# Mutating an antibody Fv against a Tenacibaculum PepSY-like protein

The target is a beta-lactamase-inhibitor-like PepSY-like domain-containing protein from Tenacibaculum.

Target sequence: MRIFVLLVFSVALSAFSQQKFEREYRIKIEEVPAEAKAFINKCKFDKKVKWYAEESQDGKTIEAKSCKNKYKYSVEFSSDGKIIDIEKTVKWKEIQKETKRNIKQTLSQKFKKFKIKKAQIQWKTDEDTYLKLMNRASKTTIKELFELIVKGKKESSYNLYEILFDTKGNIVKELKFAPQNTDNLEF

Starting Fv, numbered sequentially along each chain: VH: QVQLQESGGGLVQPRGSLKLSCAASGFIFSWFNMNWVRQAPGKGLEWVARIKIESNNYATYYADSVRDRFTISRDDSQSMLYLQMNNLKTEDTGIYYCVRDEANIGFDYWGQGTTLTVSS VL: DIQLTQSPSSLAVSAGEKVTMNCKSSQNLLQGNNNRSTRAWYRQKPGQSPKLLIYWGFIQHSGVPDRFTGSGSGTDFTLTISSVQAEDLAVYYCKQYSETPTFGGGTKLEIK

The predicted pose of the binder on its target:
């Protein structure tokens, strides 16, 4: 059973930035490693979990998507079931005030004008800490990353960017979307 | 459990040829880009070559020091990585590591290495 | 190709001391202001294969103690060990990830 694959094509521009490329397609639960299924069961998502394979220039991984407490989550695993990260989609206003200020400062230095289109909190940690985060253990402290889709104008034209920030507004990773592919992006 | 086991190292004279192998197990080999990294005696690490997965047309990349002499290849059905080395030089002497390239992380698993000695 | 220069080449410290090692690239490897995602640090203990410590410039790999931290941006990156322990005796390598990955020359850490 295959669902329509959402393709985000990014083409590397010259020598200045690498384009984003990812291809996702549904996979059956039988194709998912037992360790990944066990971890997802412990997360106690509110809705049926959808499983995907994701291909990129860096290899192929497995991704689980579902909802918990009104939030959309994406959990990425290696082919052997090792968890790579968790992403939580949030509204911009839900991000802490100081972090928002730092990120906006960096964006203002980079772009003449910009608009934040989507925000995700990304977690990279150990399995026990992931479970504490997902099951609302209070006072769980972790370094969070903030993945933003930003529409930005440098000189005369707008482009769409995927930028990963830390809490101090430092850029961890930046990818520019090809103009032709920006109309097909799913937020 | 992820395992990478290199073999095929040995003593070779200059201008000779040798083929290294790496047997992979404990993971879906065809899902990972793979690399060779070498280390000369008492020296640092040097990346040698990379081969990507089928969806990237098995694209290959080489360090300048080995380009046109070395050929990286893979057999996904047997979970094997190879390095064909031709026109060997004394500076090719070292330990050769088979390395898994994990998406979004990097070089996360390394084999124990196989030793190549190029000496007259 | 992109060259990585590590400093110092070696150092000796007592257990409990703080250590900082530096890595400088010949050019900004993070095209489009992507400063950290290509940086990694590896530890190679005597007689062993290298082991990943830090990726994306500051993310600790699974099982790496909290005393190991990575920082920096642009062309300058650092690895810090906040309180060195005897088992930290090793050579440490920085690496950049691109189409043609390269390693720094290494920093040898000795414990008195």
């Amino acid at each position: 059973m295959r669902i329509f694959v959402l393709l985000v094509f990014s083409v590397a521009l010259s020598a200045f930035s690498q384009q984003k490329f990812e291809r996702e397609y549904r996979i059956k639960i039988e194709e998912v490693p037992a360790e990944a299924k066990a971890f997802i069961n412990k997360c106690k998502f509110d809705k049926k979990v959808k499983w995907y394979a994701e291909e990129s220039q860096d290899g192929k991984t497995i991704e689980a998507k579902s909802c918990k407490n009104k939030y959309k989550y994406s959990v990425e695993f290696s082919s052997d079931g090792k968890i790579i990260d968790i992403e939580k989609t949030v509204k911009w206003k839900e991000i802490q005030k100081e972090t928002k200020r730092n990120i906006k400062q960096t964006l203002s230095q980079k772009f003449k004008k910009f608009k934040i289109k989507k925000a995700q909190i990304q977690w990279k940690t150990d399995e026990d800490t992931y479970l504490k985060l997902m099951n609302r253990a209070s006072k769980t402290t972790i370094k969070e990353l903030f993945e933003l889709i930003v529409k930005g104008k440098k000189e005369s034209s707008y482009n769409l960017y995927e930028i990963l920030f830390d809490t101090k507004g430092n850029i961890v990773k930046e990818l520019k979307f090809a103009p032709q592919n920006t109309d097909n992006l799913e937020f | 459990q992820v395992q990478l086991q290199e073999s095929g190292g040995g003593l070779v004279q200059p201008r000779g040829s040798l083929k290294l192998s790496c047997a992979a197990s404990g993971f879906i080999f065809s899902w990972f880009n793979m690399n060779w990294v070498r280390q000369a005696p008492g020296k640092g690490l040097e990346w040698v070559a990379r081969i990507k997965i089928e969806s990237n047309n098995y694209a290959t990349y080489y360090a300048d020091s080995v380009r046109d002499r070395f050929t990286i290849s893979r057999d996904d059905s047997q979970s094997m990585l190879y390095l064909q080395m031709n026109n060997l030089k004394t500076e090719d002497t070292g330990i050769y590591y088979c390395v898994r390239d994990e998406a979004n992380i990097g070089f996360d698993y390394w084999g124990q290495g196989t030793t190549l000695t190029v000496s007259s | 190709d992109i060259q990585l220069t590590q400093s110092p080449s070696s150092l000796a410290v007592s257990a409990g001391e703080k250590v900082t090692m530096n890595c400088k690239s010949s050019q900004n490897l993070l095209q489009g202001n992507n400063n950290r995602s290509t940086r990694a640090w590896y530890r190679q203990k005597p007689g062993q294969s290298p082991k990943l410590l830090i990726y994306w410039g500051f993310i600790q790999h699974s099982g790496v103690p909290d005393r190991f931290t990575g920082s920096g941006s642009g062309t300058d990156f650092t690895l810090t060990i906040s309180s060195v322990q005897a088992e930290d005796l090793a050579v440490y390598y920085c690496k950049q990830y691109s189409e043609t990955p390269t390693f720094g020359g290494g920093t040898k850490l000795e414990i008195k």

All structures and binding effects described here are computed predictions, and none has been measured.

## Step 1: heavy-chain I28L and W31Y

Together, heavy-chain I28L and W31Y are predicted to bind far worse than the starting design, which remains the running best. Both positions lie in CDR-H1. Originally, I28 rests against target S79, while W31 lies against target K60, T61, I62 and S79 and forms a backbone hydrogen bond with K60. The mutant cannot be placed reliably on the target, so its contacts offer no explanation, and neither mutation can be blamed alone.

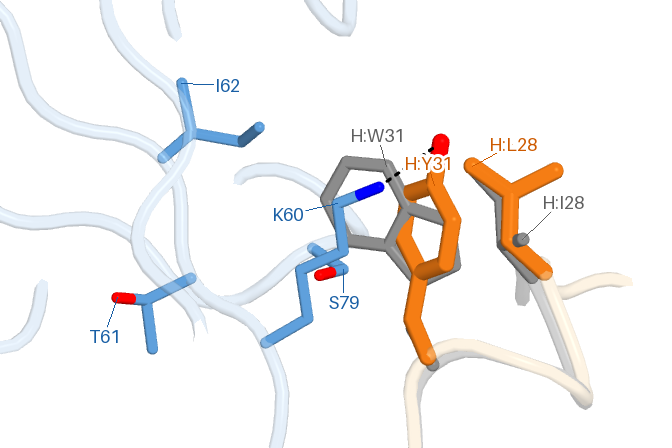
Heavy-chain I28L and W31Y near target K60, T61, I62 and S79, with old side chains in gray, new ones in orange and target residues in blue. Only one of the repeated predictions is pictured each time, with dashes for its possible hydrogen bonds; the text counts only contacts that most of the models share.

## Step 2: heavy-chain N104K

With heavy-chain N104K, computed binding goes up, and the mutation joins the running best. The CDR-H3 asparagine makes a hydrogen bond to target E76. Lysine, longer and positively charged, forms salt bridges with both target E54 and E76, and this match to an acidic patch probably explains the gain. Nearby, heavy-chain E102 gains a hydrogen bond to target S78, although light-chain W56 loses contact with target L145.

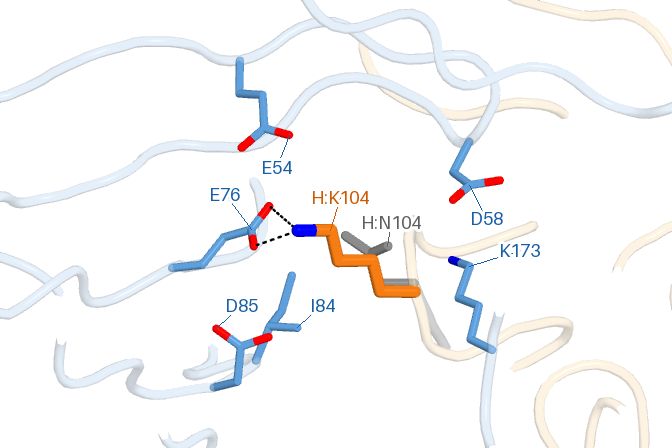
Heavy-chain N104K with target E54, E76 and surrounding residues.

## Step 3: heavy-chain I28L and light-chain L30S

The combination of heavy-chain I28L and light-chain L30S is computed to be favorable, and both are carried forward. The Fv shifts on the target. Heavy-chain I28 has a backbone hydrogen bond to target S79, whereas leucine only grazes that residue. In CDR-L1, L30 has no lasting contact, but the small, polar serine hydrogen-bonds to the backbone of target I171 and pairs its own backbone with that of target E174. These bonds may help, though the two mutations and the shift cannot be separated.

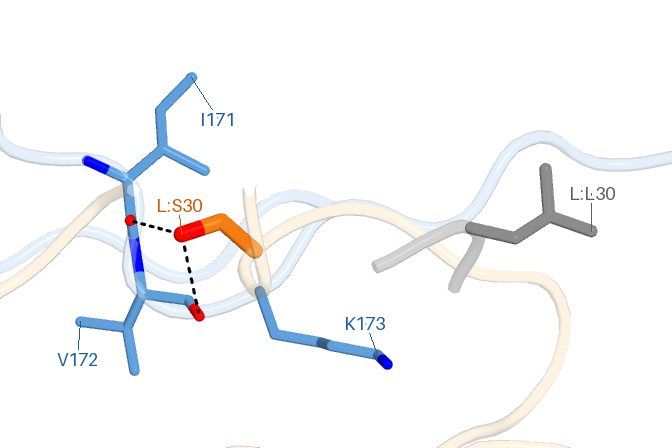
Light-chain L30S near target I171, V172 and K173, with the old binder laid onto the new pose.

## Step 4: heavy-chain W31F

Predicted affinity is lower with heavy-chain W31F, so tryptophan stays. Phenylalanine still meets target K60 and S79, but loses the contacts with target T61 and I62 and the backbone hydrogen bond to K60. In this pose, the smaller ring appears to cover the target strand less well than the indole does.

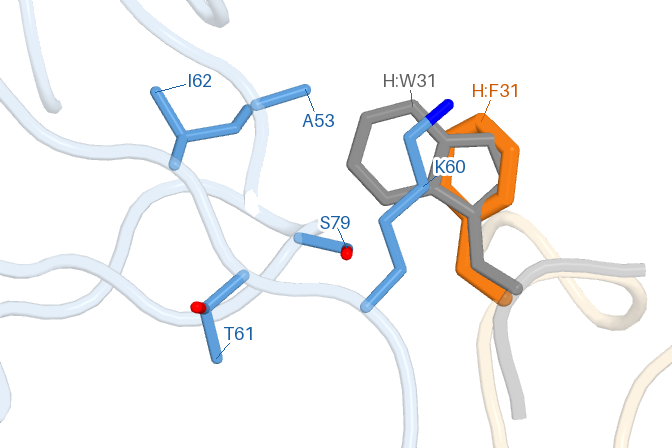
Heavy-chain W31F with target A53, K60, T61, I62 and S79.

## Step 5: heavy-chain F32T

The heavy-chain F32T mutant is predicted to bind much more tightly and becomes the running best. In CDR-H1, phenylalanine lies against target S79, which threonine hardly reaches. The pose shifts, bringing heavy-chain F27 against target S79 and D80, and heavy-chain framework residue V2 against D80. Meanwhile, heavy-chain W31 leaves target S79, and heavy-chain N56 loses its hydrogen bond to the backbone of target S56.

Since threonine adds no contact itself, the benefit is probably indirect: removing a bulky ring may let its neighbors settle against the target loop.

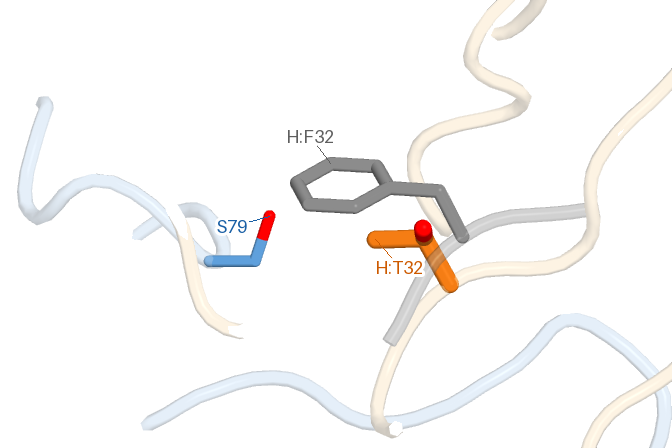
Heavy-chain F32T beside target S79.

## Step 6: light-chain F58I

Light-chain F58I leaves predicted affinity about the same and is not kept. The CDR-L2 phenylalanine spans target K143, L145 and V172, while isoleucine retains only V172. Elsewhere, heavy-chain L28 gains contact with target P33. The ring's wider reach does not seem essential.

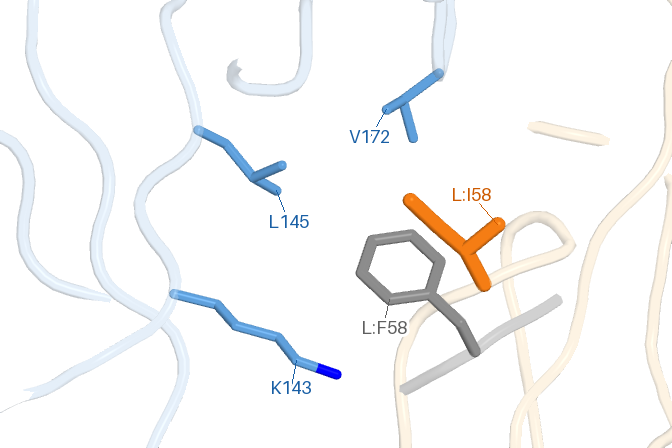
Light-chain F58I with target K143, L145 and V172.

## Step 7: heavy-chain I53L and light-chain Y97L

Computed binding hardly moves with heavy-chain I53L and light-chain Y97L, and neither is adopted. In CDR-H2, leucine lies against target G59 and K60 just as its isomer does. In CDR-L3, tyrosine only brushes target D58, so little is given up when leucine makes no stable contact. Light-chain W56 also loses touch with target K173, at no evident net cost.

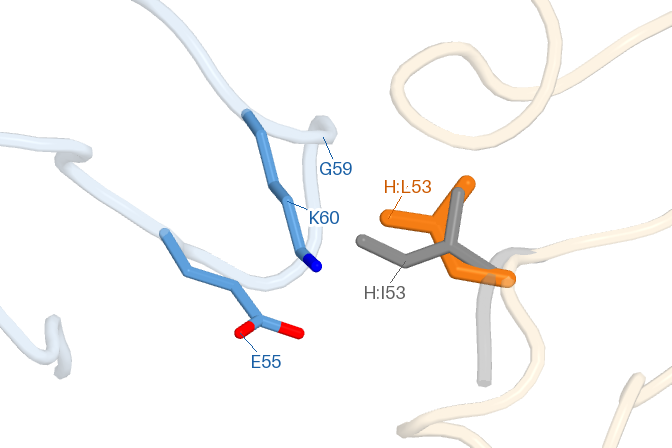
Heavy-chain I53L with target E55, G59 and K60.

## Step 8: heavy-chain R100Y and D101N

A design carrying heavy-chain R100Y and D101N is predicted to bind more weakly, so the running best stands. In CDR-H3, R100 hydrogen-bonds to target S79 and forms a salt bridge with target D80. Uncharged tyrosine only skims both. Position 101 goes from marginal contact with target D58 to a hydrogen bond with its backbone. Losing arginine's interactions plausibly outweighs that new bond, but neither mutation is tested alone.

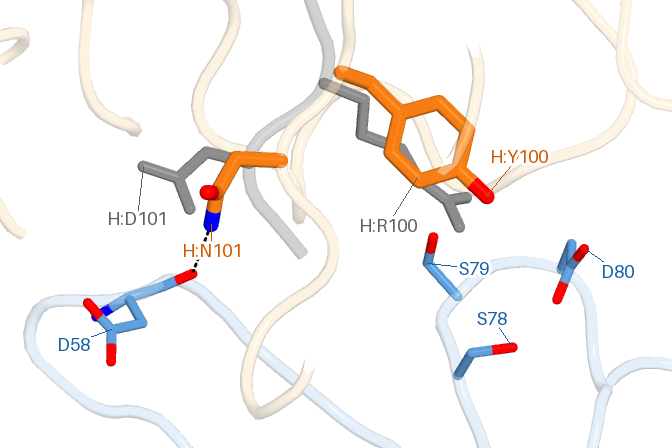
Heavy-chain R100Y and D101N with target D58, S78, S79 and D80.

## Step 9: light-chain E99L

Light-chain E99L is computed to be roughly neutral and is set aside. Neither glutamate nor leucine holds a contact with the target from this CDR-L3 position, which may be why removing the charge matters little. Heavy-chain L28 again picks up target P33 without a clear benefit.

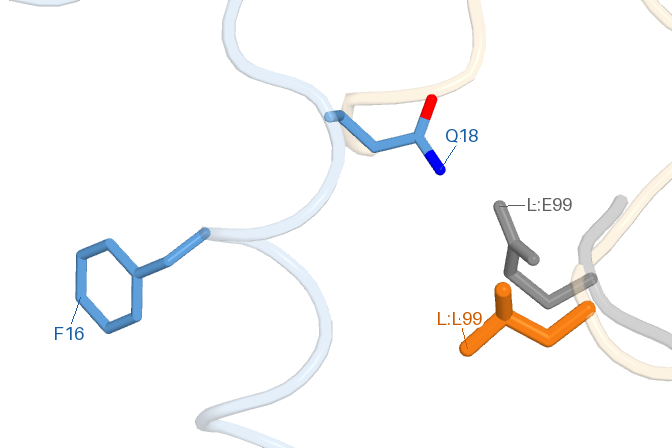
Light-chain E99L with target F16 and Q18.

## Step 10: heavy-chain W31F

Repeated in the design that now carries heavy-chain T32, heavy-chain W31F is predicted to bind about as well as the running best, which keeps tryptophan. This time phenylalanine preserves the contacts with target A53, K60, T61 and I62, along with the backbone hydrogen bond to K60. Light-chain N33 and N35 also gain hydrogen bonds to target Q18 and D58, respectively.

The contrast with step 4 suggests that the smaller ring suffices when the pose lets it keep these strand contacts. A mutation's effect can depend on its neighbors.

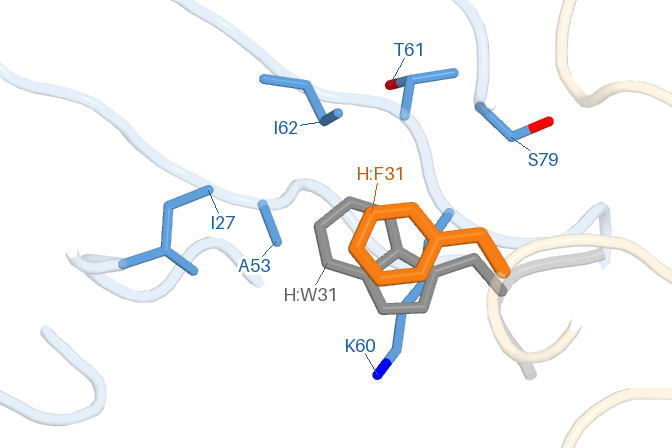
Heavy-chain W31F with target I27, A53, K60, T61, I62 and S79.

## Step 11: heavy-chain G26A

Predicted affinity is essentially unchanged by heavy-chain G26A, and glycine is retained. Both residues make only glancing contact with target D80 from CDR-H1, so the added methyl group seems to have little to engage. The contact between heavy-chain L28 and target P33 appears here too.

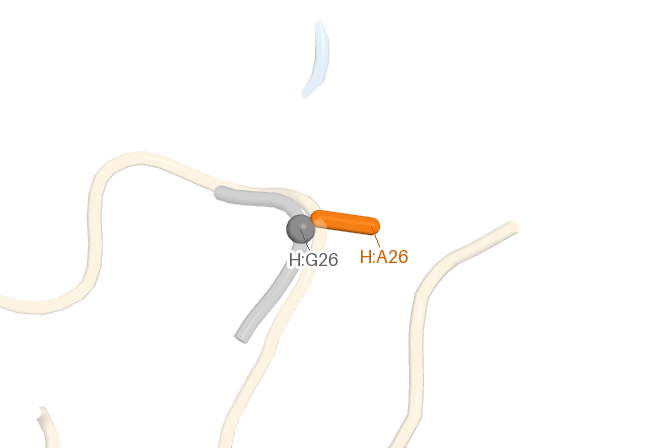
Heavy-chain G26A, with no target residue close enough to be drawn.

## Step 12: heavy-chain K104N and light-chain S37Y

Pairing heavy-chain K104N with light-chain S37Y makes little difference to computed binding, and neither is carried forward. The return to asparagine trades the salt bridges with target E54 and E76 for a hydrogen bond to E76. In CDR-L1, serine scarcely meets target V172 and K173, whereas tyrosine lies against K173, hydrogen-bonds to target Q18 and makes a backbone hydrogen bond with V172. Given step 2, a heavy-chain loss may be canceling a light-chain gain, although S37Y is not tested alone.

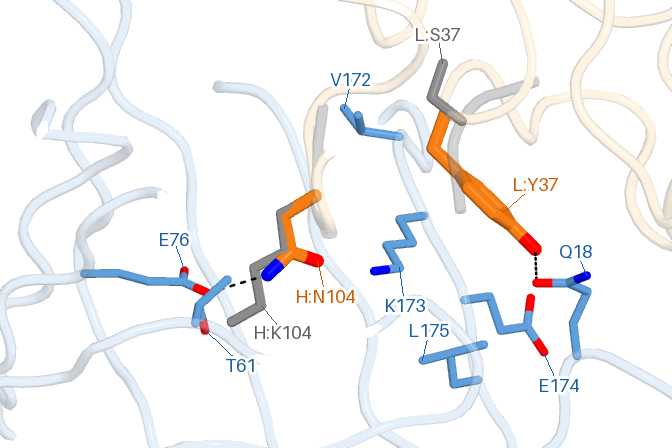
Heavy-chain K104N and light-chain S37Y with target residues including Q18, E76, V172 and K173.

## Step 13: light-chain R36N

The light-chain R36N mutant is predicted to bind neither better nor worse, so arginine remains. In the starting design, this CDR-L1 arginine forms a salt bridge with target D166, but in the running best it has no persistent contact. Asparagine comes only lightly against target I171 and V172, apparently too little to matter.

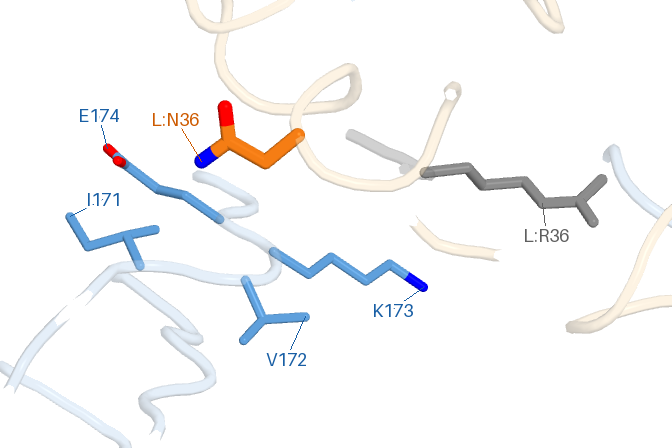
Light-chain R36N near target I171, V172, K173 and E174, with the old binder laid onto the new pose.

## Step 14: light-chain R36Q

With light-chain R36Q, computed binding stays about level, and the mutation is dropped. Glutamine, like arginine, makes no lasting contact, although neighboring light-chain S37 gains a hydrogen bond to the backbone of target V172. Both amide substitutions suggest that this pose does not need a positive charge here.

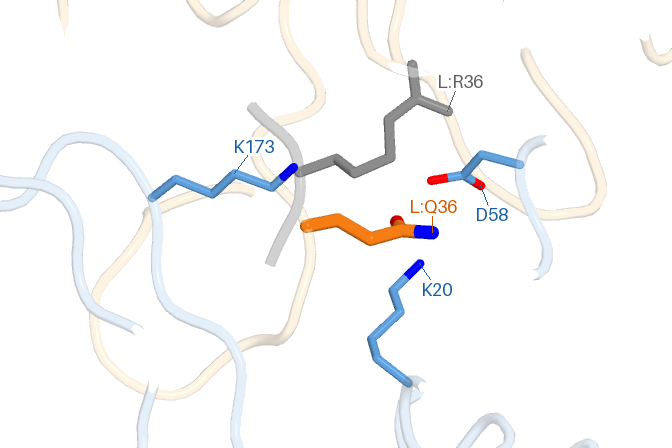
Light-chain R36Q with target K20, D58 and K173.

## The final design

The best design overall comes from step 5 and carries heavy-chain I28L, F32T and N104K with light-chain L30S. It is predicted to bind far better than the start, with a confidently modeled interface. In that model, heavy-chain L28 forms a backbone hydrogen bond with target S79, and light-chain S30 is no longer among the contacts.

Final sequence: VH: QVQLQESGGGLVQPRGSLKLSCAASGFLFSWTNMNWVRQAPGKGLEWVARIKIESNNYATYYADSVRDRFTISRDDSQSMLYLQMNNLKTEDTGIYYCVRDEAKIGFDYWGQGTTLTVSS VL: DIQLTQSPSSLAVSAGEKVTMNCKSSQNLSQGNNNRSTRAWYRQKPGQSPKLLIYWGFIQHSGVPDRFTGSGSGTDFTLTISSVQAEDLAVYYCKQYSETPTFGGGTKLEIK

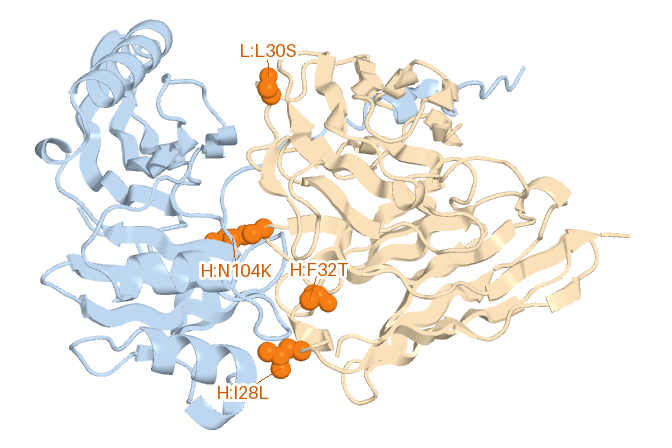
The whole final complex, with the target in pale blue, the binder in pale orange and side chains that differ from the start as orange spheres.

## What this target wants from a binder

The predictions favor positive CDR-H3 side chains facing the target's acidic residues: lysine at heavy-chain 104 for target E54 and E76 and, less directly tested, arginine at heavy-chain 100 for target D80.

In CDR-H1, they favor a small residue, threonine, at heavy-chain 32, with heavy-chain F27 and V2 meeting the target's S79–D80 loop. Heavy-chain 31 suits an aromatic ring against target A53 and K60 to I62. Tryptophan is the safest choice, since phenylalanine matches it in only one of the settings tried.

Nonpolar side chains complete the modeled interface. Heavy-chain I53 covers target G59 and K60, while light-chain W56, F58 and I59 together meet target K124, L145, L164 and V172. Leucine appears tolerated at heavy-chain 53, as does isoleucine at light-chain 58.

The predictions argue against restoring phenylalanine at heavy-chain 32, removing the CDR-H3 positive charges without compensation, or pairing heavy-chain I28L with W31Y. The substitutions tried at heavy-chain 26 and light-chain 36 and 99, which have little or no contact with the target, offer no clear computed gain.